# Mutational series of a nanobody against a mycobacterial 8-oxo-(d)GTP phosphatase

Target, the Nudix hydrolase domain of Mycobacterium tuberculosis 8-oxo-(d)GTP phosphatase: RIVYAAGAVLWRPGSADSEGPVEIAVIHRPRYDDWSLPKGKVDPGETAPVGAVREILEETGHRANLGRRLLTVTYPTDSPFRGVKKVHYWAARSTGGEFTPGSEVDELIWLPVPDAMNKLDYAQDRKVLCRFAK

Starting binder, a 120-residue nanobody (VHH): EVQLLESGGGEVQPGGSLRLSCAASGFTISRARMSWYRQAPGKQREWVSEIKRNGKTRYAESVKGRFTISRDNAKNTLYLQMSSLRAEDTAVYYCAKGLYSISDRNPYHWGQGTLVTVKP

This is the structural model for those sequences.
Amino acid sequence: RIVYAAGAVLWRPGSADSEGPVEIAVIHRPRYDDWSLPKGKVDPGETAPVGAVREILEETGHRANLGRRLLTVTYPTDSPFRGVKKVHYWAARSTGGEFTPGSEVDELIWLPVPDAMNKLDYAQDRKVLCRFAK
Amino acid sequence: EVQLLESGGGEVQPGGSLRLSCAASGFTISRARMSWYRQAPGKQREWVSEIKRNGKTRYAESVKGRFTISRDNAKNTLYLQMSSLRAEDTAVYYCAKGLYSISDRNPYHWGQGTLVTVKP
Repeated sequence: RIVYAAGAVLWRPGSADSEGPVEIAVIHRPRYDDWSLPKGKVDPGETAPVGAVREILEETGHRANLGRRLLTVTYPTDSPFRGVKKVHYWAARSTGGEFTPGSEVDELIWLPVPDAMNKLDYAQDRKVLCRFAK
Repeated sequence: EVQLLESGGGEVQPGGSLRLSCAASGFTISRARMSWYRQAPGKQREWVSEIKRNGKTRYAESVKGRFTISRDNAKNTLYLQMSSLRAEDTAVYYCAKGLYSISDRNPYHWGQGTLVTVKP
């Protein structure tokens, strides 16, 4: 049984002078005390790209323009049922919004790519970010 | 109420070392994720380092190998040992207990900070 999810490397241009490196949104989940990329399950009748934009808005408060596809990550999962999870990832440029802490995601930080690589807790997320940086 | 007080800044020559302290009250630092940030004149505040509740540490690429974050549970104090200092490390340094990335106008409980100046 396959659970489909969609996520993103959510990025923005660097500092106000536009000369800084792009920054990547990394989110903290208090339940796991971890840092990861935004992602979530695709709803019934929803396409993965639409799901990615919706999950970005839900988890980060940011609207985004979806760019190129980066990678699909596949791994075993027990939630909601024992099976396989497939997560499709895109580059996504933030077009604005505001992060509000919630029970599932309580912190978001914008970091240059090298710092985001160091912050992310999972090898799968680092692979996705590596694809973004190429 | 959570309170954080940074100290230990000063002037130092390139290649020198400093140890910053952050005295915490209103919570137990060993049960919190703690971080250091810095802000140079004219630049936005940037992440430097974190120590998780389980003791695992992370560093920004620009300071990795030169800075060490640690804590002393008996003194409820967070530290940043800085070595091999460079001119680009000049900044006001802040400690933080967890951080919302909402707006720089209202950052979560950063004190007044402590200034580190690395002479050119």

The site spans strand residues of the target, including H28, D33, W35, E107 and I109, and a largely helical stretch from P114 to D121. The nanobody meets it with all three complementarity-determining regions (CDRs) and part of its framework. Numbering is sequential along each chain and follows no antibody scheme. Every structure and outcome here is a computed prediction, not a laboratory measurement.

## 1. G98→Y

Binder G98, in CDR3, only grazes target E107. The predicted grip of the G98→Y variant on the target loosens sharply, and the starting design remains the running best.

The candidate has no reliable pose from which to read contacts. A rigid aromatic ring may be hard to accommodate here.

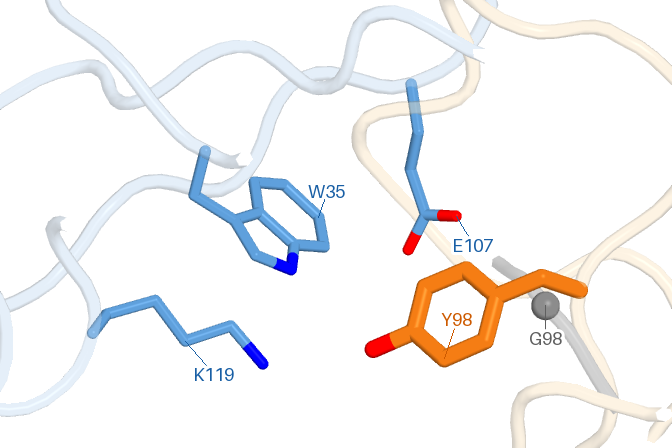
G98→Y laid onto the earlier design's pose, with the old side chain in gray, the new one in orange and target W35, E107 and K119 in blue. Each close-up shows one of several predicted models, with close polar atoms joined by dashes; the text follows the consensus of the predictions, so the two can differ.

## 2. G98→K

The same binder glycine, at the edge of target E107, becomes lysine. The predicted effect on affinity is strongly beneficial, and G98→K is carried forward.

Binder K98 forms salt bridges with target D106 and E107, suggesting that a flexible, positive side chain suits this acidic patch. Elsewhere, binder Y100 shifts from target P101 to P30, binder I102 settles against target G102, and binder R105 pairs with target E98, while binder R53 loses its packing against target D33. These shifts may also contribute.

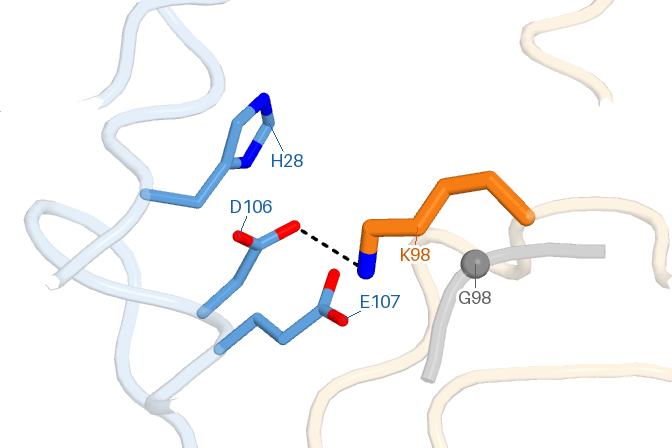
G98→K with target H28, D106 and E107.

## 3. R33→D

Binder R33, in CDR1, rests against target W35 and forms a salt bridge with target E107. As long as R33→D is included, the binder is expected to fall far short of the running best.

No dependable binding mode emerges. Aspartate probably lacks the reach to cover the tryptophan, and it brings negative charge toward a glutamate.

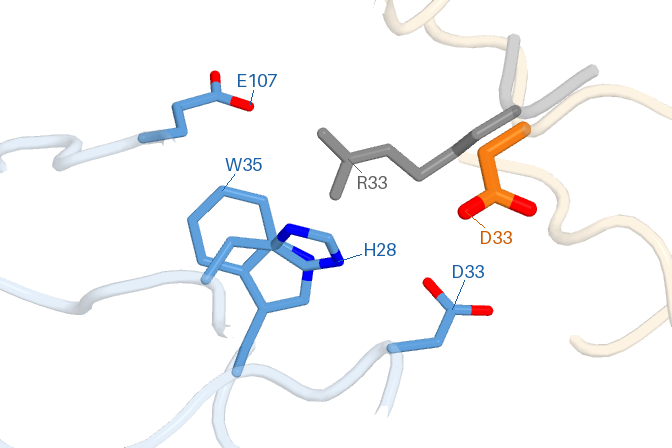
Binder R33→D with target H28, D33, W35 and E107.

## 4. D104→I

Binder D104, in CDR3, makes only glancing contact with target P101. Carrying D104→I, the binder is predicted to improve on the running best, which from here on carries G98→K + D104→I.

The isoleucine is equally peripheral, and binder Y37 loses its packing against target I109, so the contacts do not explain the gain. Removing a negative charge near an acidic surface is one possible cause.

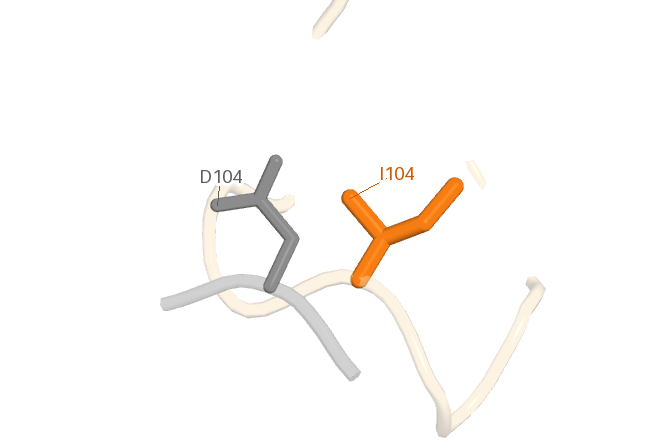
D104→I, with no target residue close enough to be drawn.

## 5. Y108→D

Binder Y108, in CDR3, lies against target E107 and hydrogen-bonds to it. The modelled grip of the Y108→D variant loosens, and the mutation is not kept.

The aspartate makes no persistent target contact. Binder R53 and K98 lose their salt bridges to target D33 and D106, respectively, and binder Y100 leaves target P30, although binder R33 gains packing against target H28. The tyrosine may help to seat the wider interface.

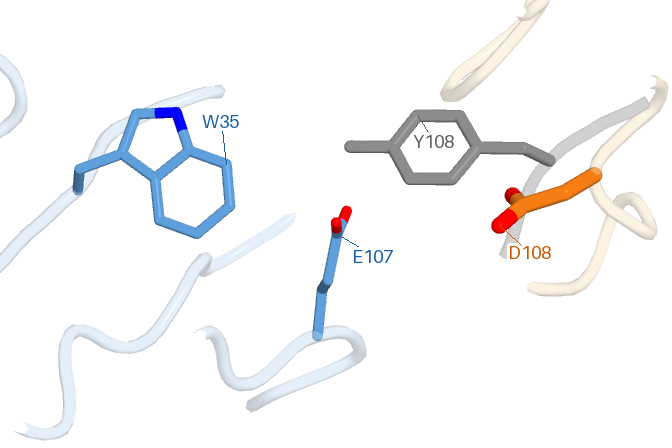
Y108→D with target W35 and E107.

## 6. R58→N

Binder R58, in CDR2, hydrogen-bonds to the backbone of target N118 and pairs with target D121, but also lies near the positive target R126. No appreciable effect on affinity is expected from R58→N, and the running best stands.

The asparagine only brushes target N118, K119 and D121. Relief of charge repulsion may offset the lost bonds, or those bonds may contribute little.

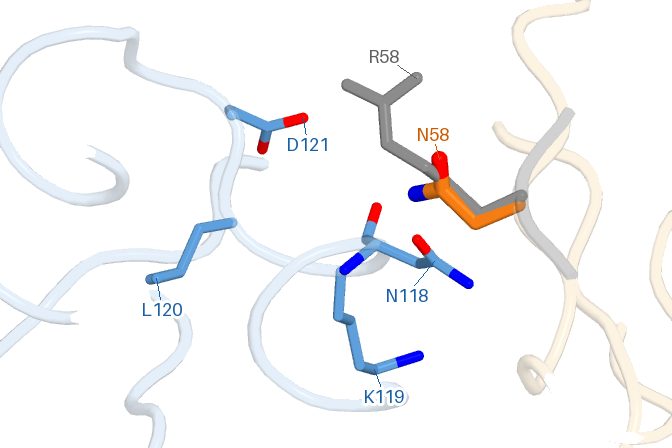
R58→N with target N118, K119, L120 and D121.

## 7. Y108→N

Asparagine replaces binder Y108, which offers target E107 both packing and a hydrogen bond. With Y108→N included, the binder is predicted to underperform the running best by a wide margin.

The candidate cannot be placed on the target with confidence. Since asparagine is neutral, loss of the tyrosine appears harmful even without added negative charge.

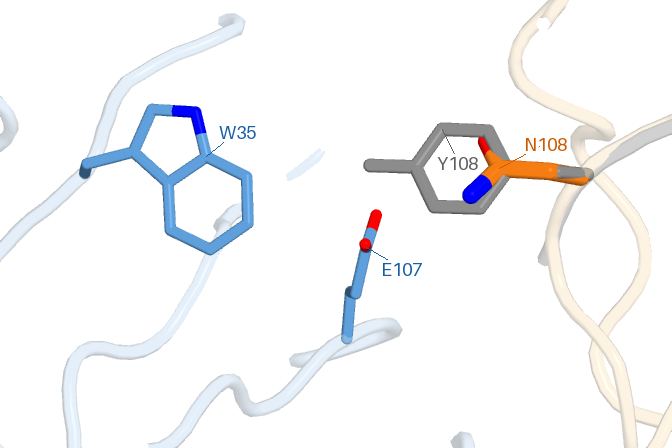
Y108→N with target W35 and E107.

## 8. K98→N

Binder K98 forms salt bridges with target D106 and E107. Carrying K98→N, the binder is greatly impaired in predicted binding relative to the running best.

The asparagine hydrogen-bonds to target E107, while binder R33 gains packing against target H28 and a salt bridge with target D33. These contacts apparently cannot replace a positive charge at the acidic patch.

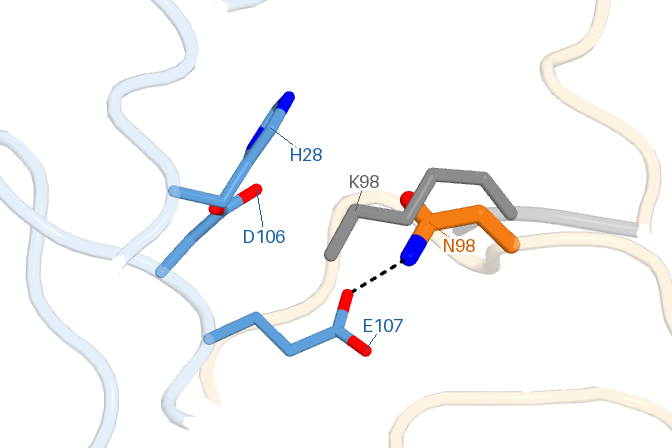
K98→N with target H28, D106 and E107.

## 9. Y108→F

This mutation removes only the hydroxyl of binder Y108, the residue that leans on target E107 and hydrogen-bonds to it. The computed grip of the Y108→F variant loosens markedly, and tyrosine stays.

The phenylalanine still lies against target E107, but the hydrogen bond is gone. This points to the hydroxyl as important: a bare ring is a poor partner for a carboxylate. The contacts do not explain why aspartate, which also loses the bond, costs less than phenylalanine or asparagine.

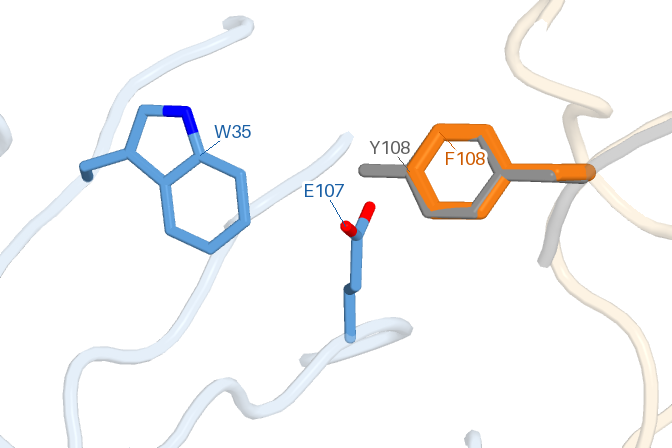
Y108→F with target W35 and E107.

## 10. Y59→F

Binder Y59, in CDR2, hydrogen-bonds through its backbone to target N118. Essentially no effect on affinity is expected from Y59→F, and the running best is unchanged.

Phenylalanine preserves the bond, although binder W47 loses its packing against target I109. The hydroxyl is probably dispensable here because the main chain makes the contact.

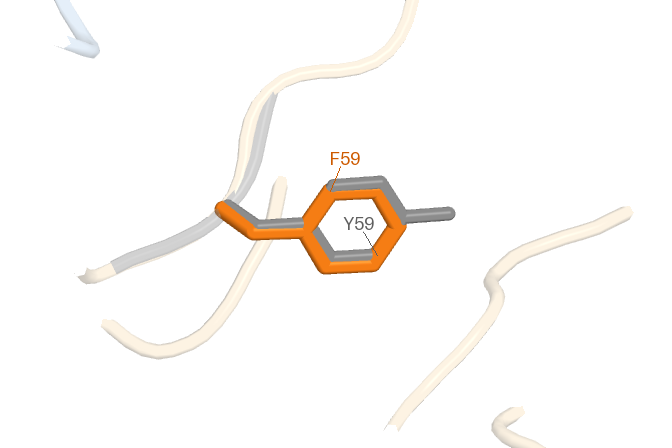
Y59→F, with no target residue near enough to be drawn.

## 11. K98→H

Histidine replaces binder K98, the ionic partner of target D106 and E107. As long as K98→H is included, the binder is expected to trail far behind the running best.

Like asparagine, histidine offers target E107 just a hydrogen bond. Binder R33 gains contacts with target H28 and D33, and binder W47 with target D115, while binder Y100 loses a hydrogen bond to target D33. Being shorter and mostly uncharged at neutral pH, histidine is probably a poor stand-in for lysine.

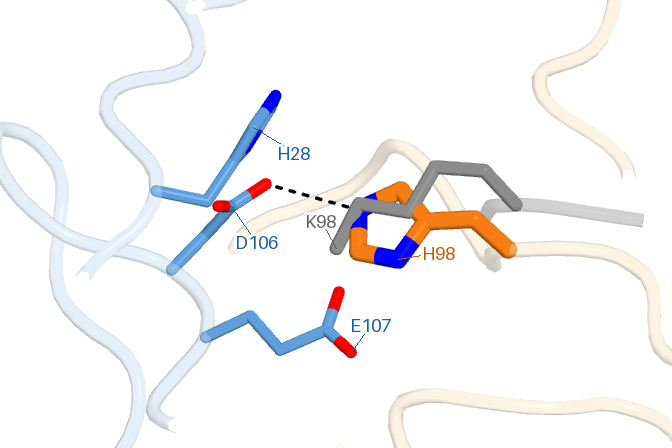
K98→H with target H28, D106 and E107.

## 12. R105→N

Binder R105, in CDR3, forms a salt bridge with E98 in a target loop. Carrying R105→N, the binder is predicted to bind less well than the running best.

The asparagine finds no lasting partner, and binder W47 no longer rests against target I109. A short, neutral amide presumably lacks the reach and charge to hold the glutamate.

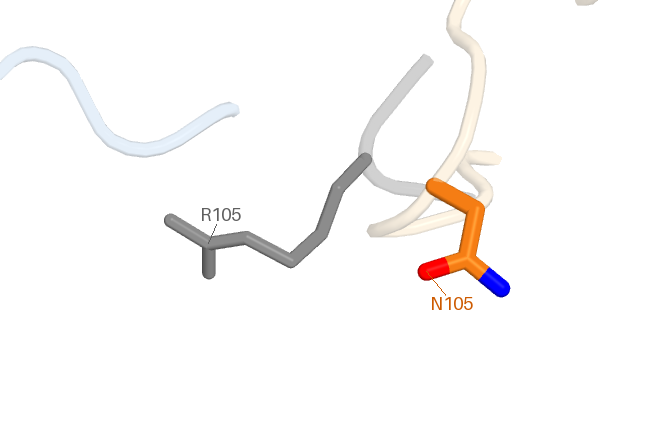
R105→N, with the old binder laid onto the new pose and no target residue close enough to be drawn.

## 13. R105→L

Binder R105, paired with target E98, now becomes leucine. The predicted grip of the R105→L variant loosens, and arginine is retained.

The leucine merely skims target P101. Binder I102 loses its packing against target G102, while binder Y37 regains target I109. With polar and hydrophobic replacements both falling behind, the missing salt bridge is the likely common cause.

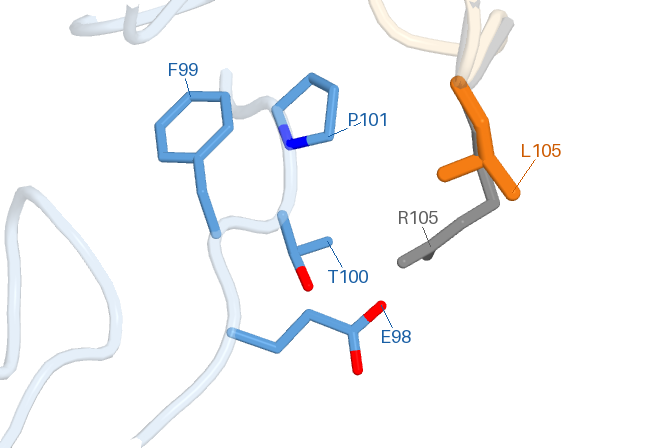
R105→L with target E98, F99, T100 and P101.

## 14. R33→K

Binder R33 lies against target W35 and pairs with target E107, close to the like charge of target K119. The computed effect of R33→K on affinity is strongly detrimental, and the running best stands.

The lysine hydrogen-bonds to target H28 but reproduces neither the packing nor the salt bridge. Taken with R33→D, this suggests that the position needs the reach and flat guanidinium group of arginine as well as its charge.

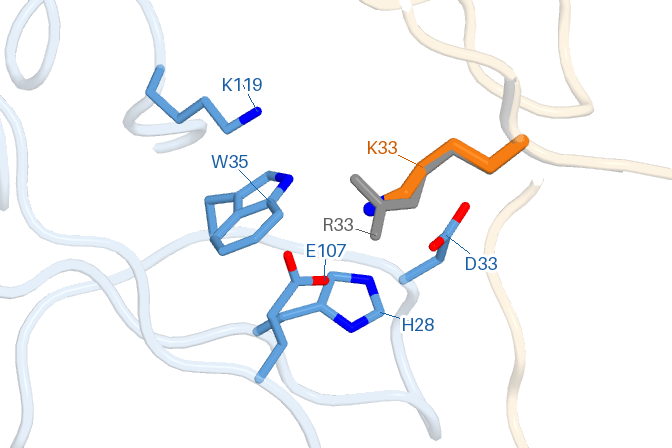
Binder R33→K with target H28, D33, W35, E107 and K119.

## 15. K52→L

Binder K52, in CDR2, hydrogen-bonds to the backbone of target D33 and forms a salt bridge with target D121. With K52→L included, the binder is predicted to bind far more weakly than the running best.

Leucine makes no stable target contact. Binder E50 and R58 also lose their hydrogen bonds to target W35 and N118, respectively, and binder W47 loses its packing against target I109. The lysine's amino group probably ties separate target segments to CDR2, which a hydrocarbon side chain cannot do.

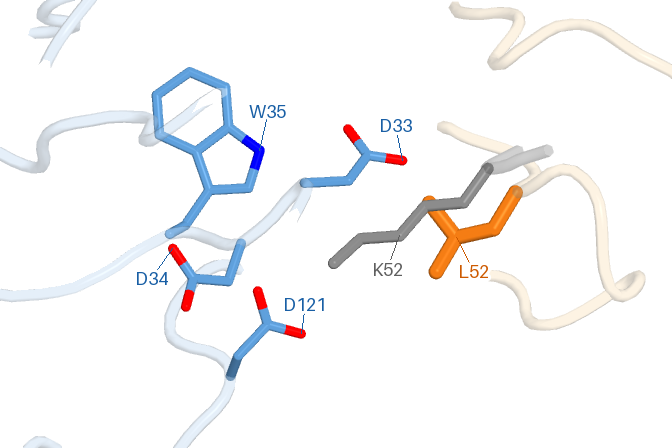
K52→L with target D33, D34, W35 and D121.

## 16. K98→G

Binder K98, which bridges target D106 and E107, reverts to glycine, now with D104→I present. Carrying K98→G, the binder is impaired in modelled binding relative to the running best.

Glycine holds no consistent target contact, and binder Y100 loses its hydrogen bond to target D33. Binder R33, Y37 and W47 gain packing against target H28, I109 and D115, respectively, apparently too little to make up for the charge. The penalty is smaller than with asparagine or histidine, a difference the contacts leave unexplained.

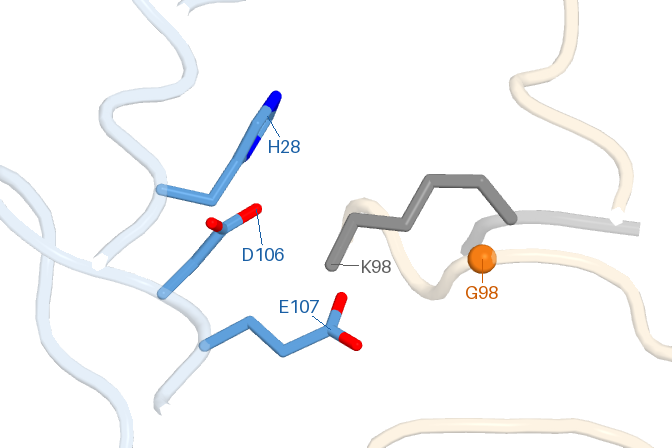
K98→G with target H28, D106 and E107.

## The overall best design

The best design carries G98→K + D104→I. Its interface is modelled with confidence, and it is predicted to bind far better than the starting design.

Final sequence: EVQLLESGGGEVQPGGSLRLSCAASGFTISRARMSWYRQAPGKQREWVSEIKRNGKTRYAESVKGRFTISRDNAKNTLYLQMSSLRAEDTAVYYCAKKLYSISIRNPYHWGQGTLVTVKP

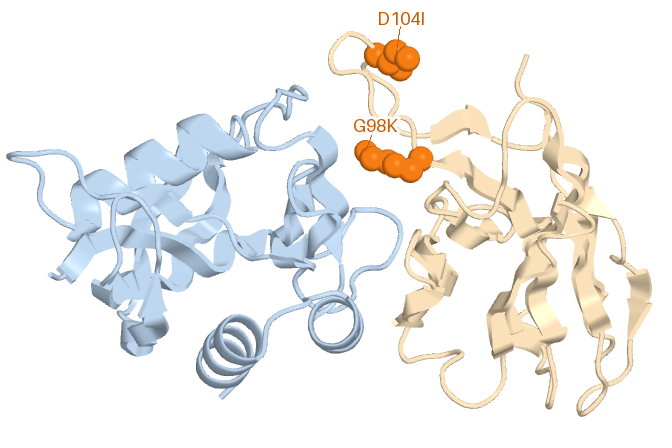
The whole final complex, with the target in pale blue, the binder in pale orange and the side chains that differ from the start as orange spheres.

## What this target wants from a binder

The predictions favor positive charges and hydrogen-bond donors placed precisely against the target's acidic residues. Around target E107, they favor arginine at binder position 33, which also covers target W35; lysine at 98, which also reaches target D106; and tyrosine, with its hydroxyl, at 108. They also strongly favor binder K52, linking target D33 and D121, and more moderately binder R105, facing target E98. Isoleucine is preferred to aspartate at binder position 104, despite minimal contact.

In the final model, binder W47 lies against target I109, L111 and K119, and binder E50 bonds to target W35 and K119, but no candidate tests either position. Binder position 58 tolerates asparagine, and 59 tolerates phenylalanine.

The predictions disfavor aspartate at binder positions 33 and 108, tyrosine at 98, and loss of positive charge at 52, 98 or 105. They also warn against seemingly conservative mutations around target E107, where binder R33→K and Y108→F each carry a large predicted cost.